The target was a glutamine amidotransferase domain-containing protein from Actinomycetes.

Target sequence, possibly a single domain: MIPVAVTQRIVVDPVTGEIRLALDVRWARFLAAAGLIPVPLPLEAALARQVMRAAGCAGLLLTGGNDLGEVPERDELELSLLAAALARRLPVLGVCRGMQLILSAFGGVLQKVEGHVGVQHRLADGRVVNSYHNWGAVEAPREFTVTARHEGVVEAIRHRVAPVVGTMWHPERTDPFDPADLALFTELFRSSDESRHPGRGAWFAHGRPHVGPAEVPAGDRREDSA

Starting nanobody, numbered sequentially along the chain: QVQLVESGGALVQPGGSLRLSCAASGFTVRTSNMRWYRQAPGKEREWVAGILGIYAIISYEDSVEGRFTISRDDARNTVYLQMNSLKPEDTAVYYCTKDRKDRSRGTTSEYWGQGTQVTVSS

No experiment stands behind these structures or outcomes; all are computed predictions.

## Variant 1: I57W

Replacing I with W at position 57 meant a large predicted loss in complex formation. In CDR2, the isoleucine had rested against target L82, A83 and F106, whereas the variant could not be placed reliably. That hydrophobic patch probably lacked room for an indole. The start remained the working design.

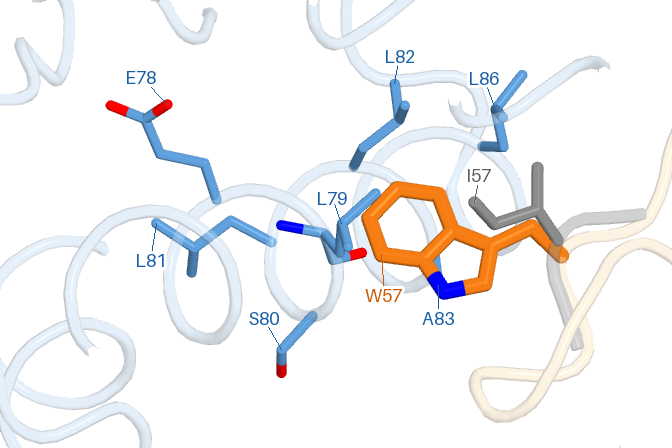
I to W at position 57, overlaid on the earlier pose, with the old side chain gray, the new one orange and target residues, including L82 and A83, blue. Here and below, any dashes link polar atoms that lie close in one sampled model; the text follows the consensus of the predictions, so the two can differ.

## Variant 2: G106W

Consider G to W at position 106: it badly hurt predicted binding. This CDR3 glycine had grazed target V109, Q111 and V138, and no dependable complex emerged with tryptophan. Lacking a side chain may have let the loop lie close to the target.

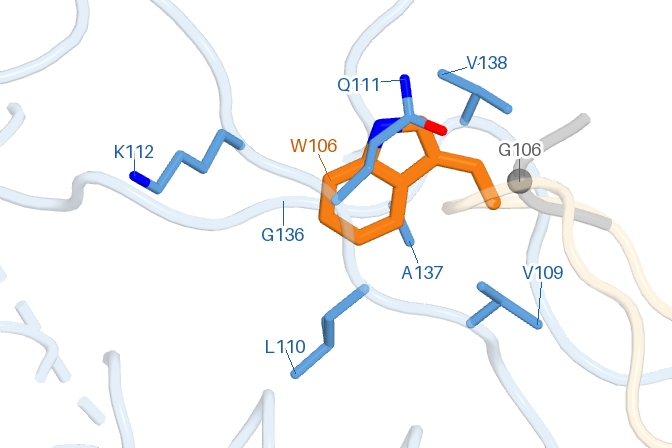
G to W at position 106, overlaid on the earlier pose near target V109, Q111 and V138.

## Variant 3: E110R

With E to R at position 110, predicted affinity came out far behind the working design. The CDR3 glutamate had formed a salt bridge with target R142. Reversing the charge likely turned attraction into repulsion, and the binding geometry became uncertain.

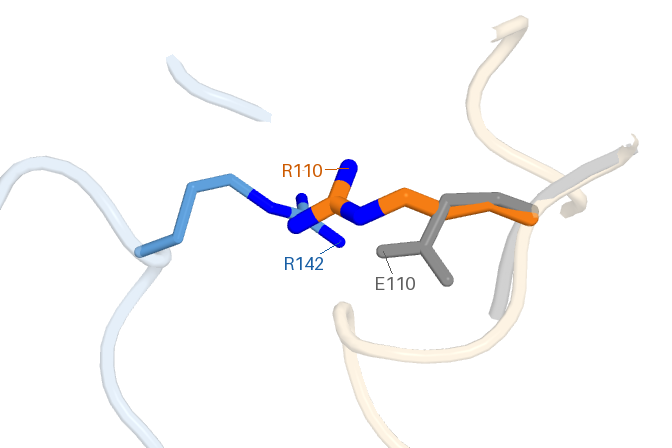
E to R at position 110, overlaid on the earlier pose beside target R142.

## Variant 4: S104R

For S to R at position 104, the computed verdict was better binding. The CDR3 serine had no steady partner, while arginine brushed target Q111. Elsewhere, framework D62 gained contact with target V161. These modest changes did not clearly explain the improvement. The replacement entered the working design.

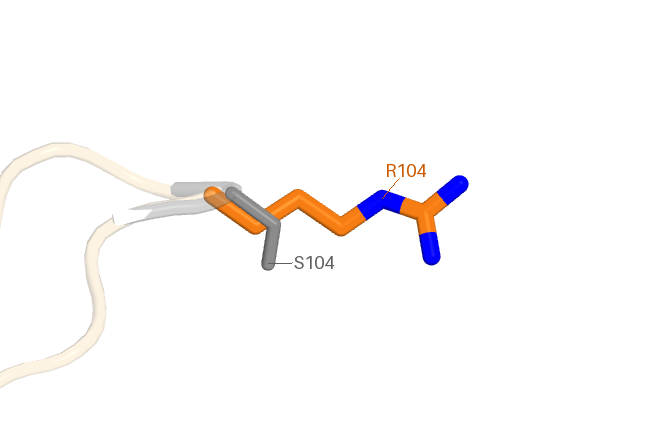
S to R at position 104, with no target residue near enough to draw.

## Variant 5: T107D

When T to D at position 107 was tried, modelled binding dropped sharply. Threonine had leaned on target E139, but aspartate held no steady contact, plausibly because the two carboxylates repelled. The binder shifted: its K101 left target G107 and V109, and its T108 lost a hydrogen bond to the G107 backbone.

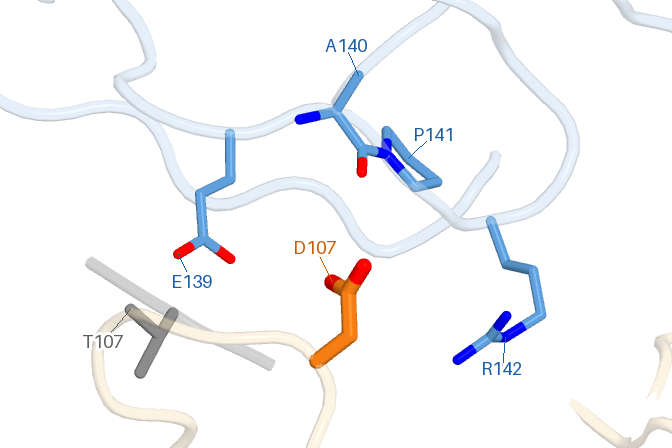
T to D at position 107 near target E139 and P141, with the old binder overlaid on the new pose.

## Variant 6: Y55F

The predicted consequence of Y to F at position 55 was a large loss of binding. The CDR2 tyrosine had lain against the target's helical residues E76, L79 and S80; phenylalanine gave no trustworthy arrangement. Only a hydroxyl was removed, and no hydrogen bond had been assigned to it, so the contacts left this loss unexplained.

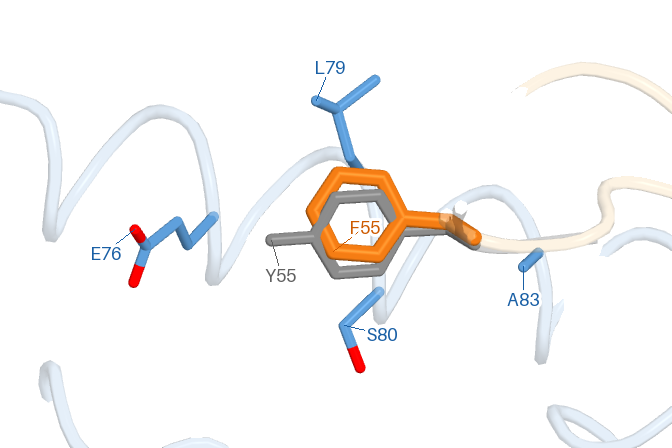
Y to F at position 55, overlaid on the earlier pose near target E76, L79 and S80.

## Variant 7: K101Q

Take K to Q at position 101: it left predicted binding about the same. Lysine had touched target G107 and V109. Glutamine kept the V109 contact and hydrogen-bonded to the G107 backbone, suggesting that positive charge was dispensable at this CDR3 site. The working design retained lysine.

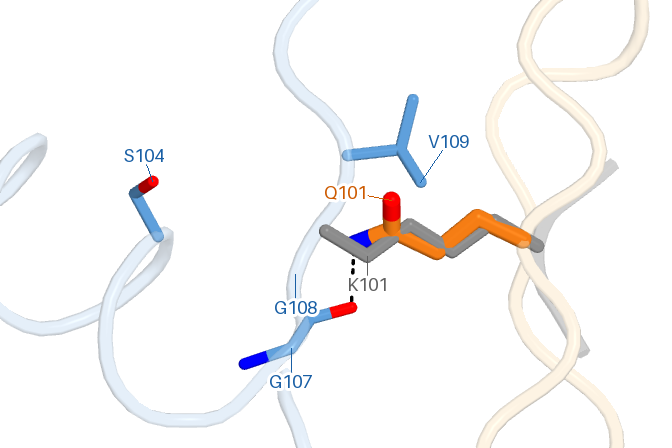
K to Q at position 101, beside target G107 and V109.

## Variant 8: N33W

Set against the working design, N to W at position 33 fell far behind in predicted affinity. The CDR1 asparagine had lightly touched target A105, F106 and G107. The variant found no convincing placement, perhaps because the large ring crowded that stretch of backbone.

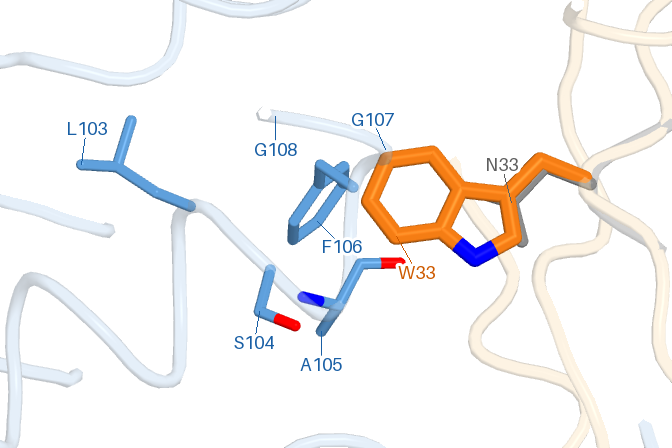
N to W at position 33, overlaid on the earlier pose near target A105, F106 and G107.

## Variant 9: G106S

G to S at position 106 registered as worse in predicted binding. Serine kept faint contacts with target V109, Q111 and V138, but not E139. The binder moved, separating its D62 from target V161 and its K101 from target G107 and V109. Together with the tryptophan result, this suggested a need for glycine's small size or backbone freedom.

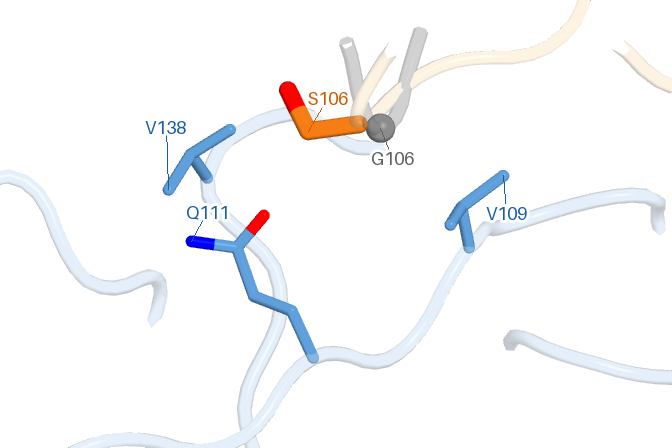
G to S at position 106, beside target V109, Q111 and V138.

## Variant 10: N33D

Trying N to D at position 33 sent modelled binding steeply down. Asparagine's light contacts with target A105, F106 and G107 gave way to an unresolved binding mode. Aspartate is similar in size, so its charge or inability to donate a hydrogen bond probably mattered here, as bulk may have for tryptophan.

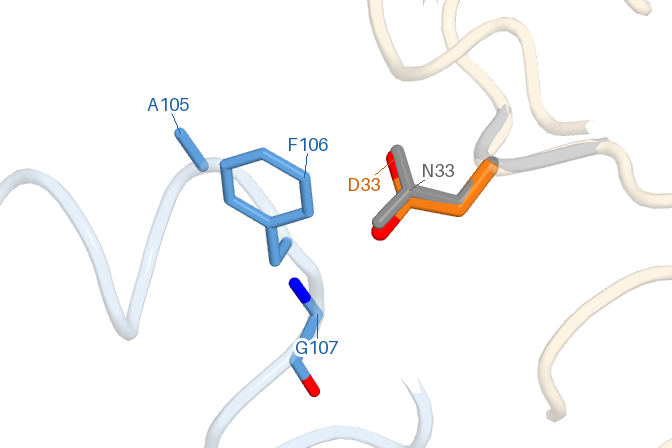
N to D at position 33, overlaid on the earlier pose beside target A105, F106 and G107.

## Variant 11: R105N

R to N at position 105 brought a predicted loss in complex formation. Arginine had skimmed target Q111 and V138; asparagine reached only Q111. In the shifted complex, binder R103 settled against target V109, but binder K101 lost its contacts with target G107 and V109, and binder T108 its bond to G107. The arginine may have helped position CDR3.

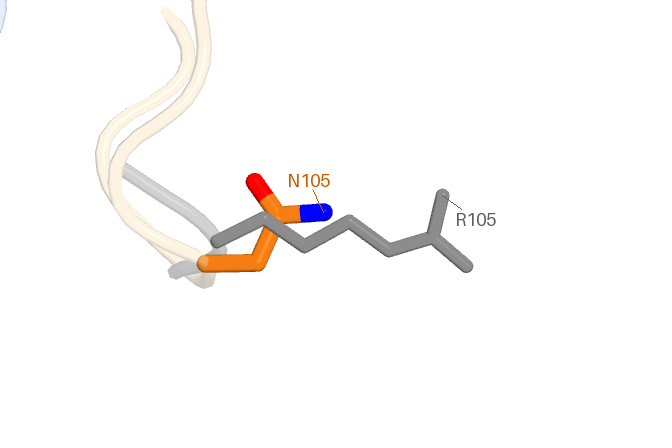
R to N at position 105, with no target residue within drawing range.

## Variant 12: L52V

Consider L to V at position 52: it severely weakened predicted binding. The CDR2 leucine had pressed against target F106, and with valine no reliable complex was found. The shorter side chain probably could not reach the aromatic ring as well.

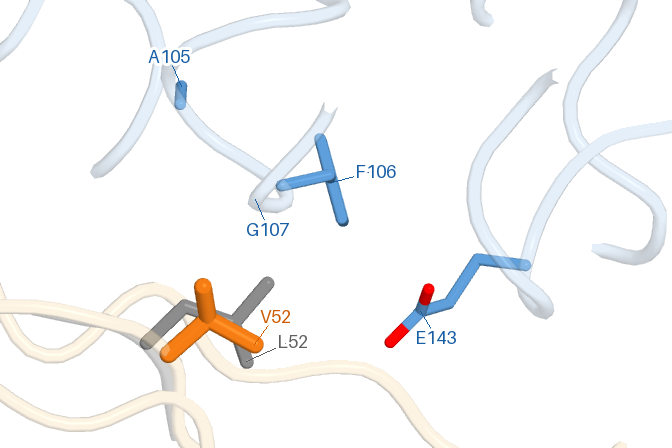
L to V at position 52, near target F106 and E143.

## Variant 13: L52H

With L to H at position 52, predicted affinity came out ahead of the working design. Histidine preserved the packing against target F106 and added a hydrogen bond to target E143. Unlike valine, it apparently offered both sufficient reach and a polar group for this mixed surface.

As the binder shifted, its N33 gained a hydrogen bond to the backbone of target A105, and its R104 backbone gained one to target Q111. H52 joined R104 in the working design.

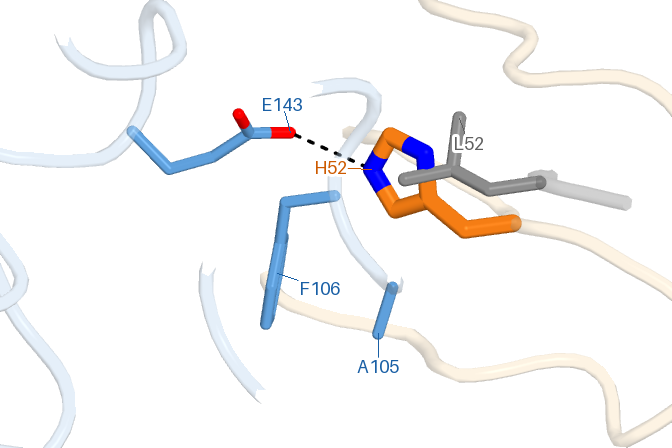
L to H at position 52, near target A105, F106 and E143.

## Variant 14: R103K

For R to K at position 103, the computed verdict was roughly equivalent binding. Both long, positive side chains made only glancing contact with target V109 and Q111, which may explain the tolerance despite a shift in pose. Arginine stayed.

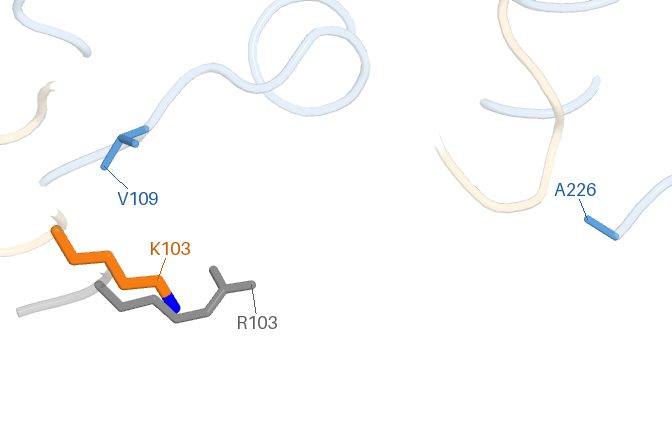
R to K at position 103, near target V109 and A226.

## Variant 15: D102W

When D to W at position 102 was tried, modelled binding fell heavily. Aspartate had just reached target V109; tryptophan had no lasting partner, and the binder sat differently. So faint a contact hardly explained the loss, though the replacement might have reshaped CDR3.

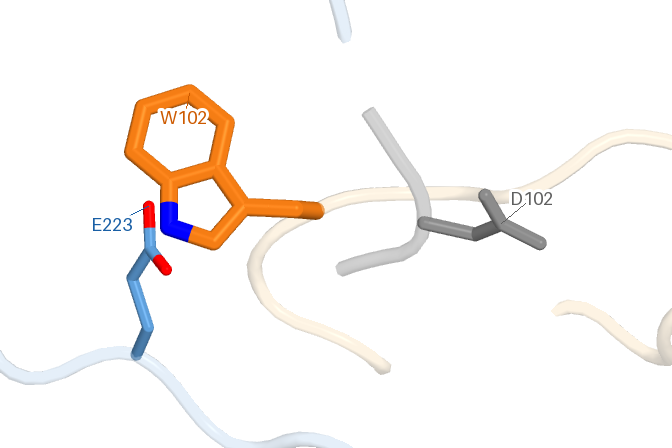
D to W at position 102, near target E223.

## The resulting design

The best design combined S to R at position 104 with L to H at position 52. It ranked far above the start in predicted binding, with a confidently modelled interface.

Final sequence: QVQLVESGGALVQPGGSLRLSCAASGFTVRTSNMRWYRQAPGKEREWVAGIHGIYAIISYEDSVEGRFTISRDDARNTVYLQMNSLKPEDTAVYYCTKDRKDRRRGTTSEYWGQGTQVTVSS

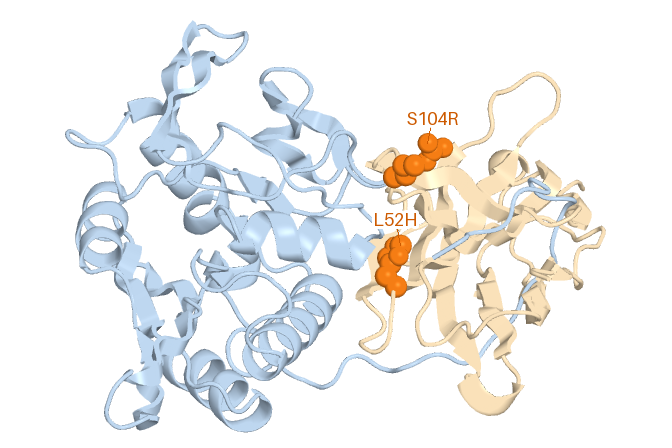
The whole final complex, with the target pale blue, the binder pale orange and side chains differing from the start as orange spheres.

Against the target's helices, the predictions favored isoleucine over tryptophan at binder position 57 and tyrosine over phenylalanine at 55. Around target A105, F106 and E143, they favored a small neutral amide at 33 and a histidine able to both pack and hydrogen-bond at 52. Binder R35 and E65 formed salt bridges with target E143 and R89, while binder R100 and Y111 engaged target R222 to D224, although none of these four was varied.

In CDR3, the predictions favored arginines at 104 and 105, glycine at 106, threonine at 107 and an acid at 110 facing target R142. Positions 101 and 103 each tolerated another long polar side chain. The replacements to avoid were tryptophan at 33, 57, 102 or 106, valine at 52, aspartate at 33 or 107, and a positive charge at 110.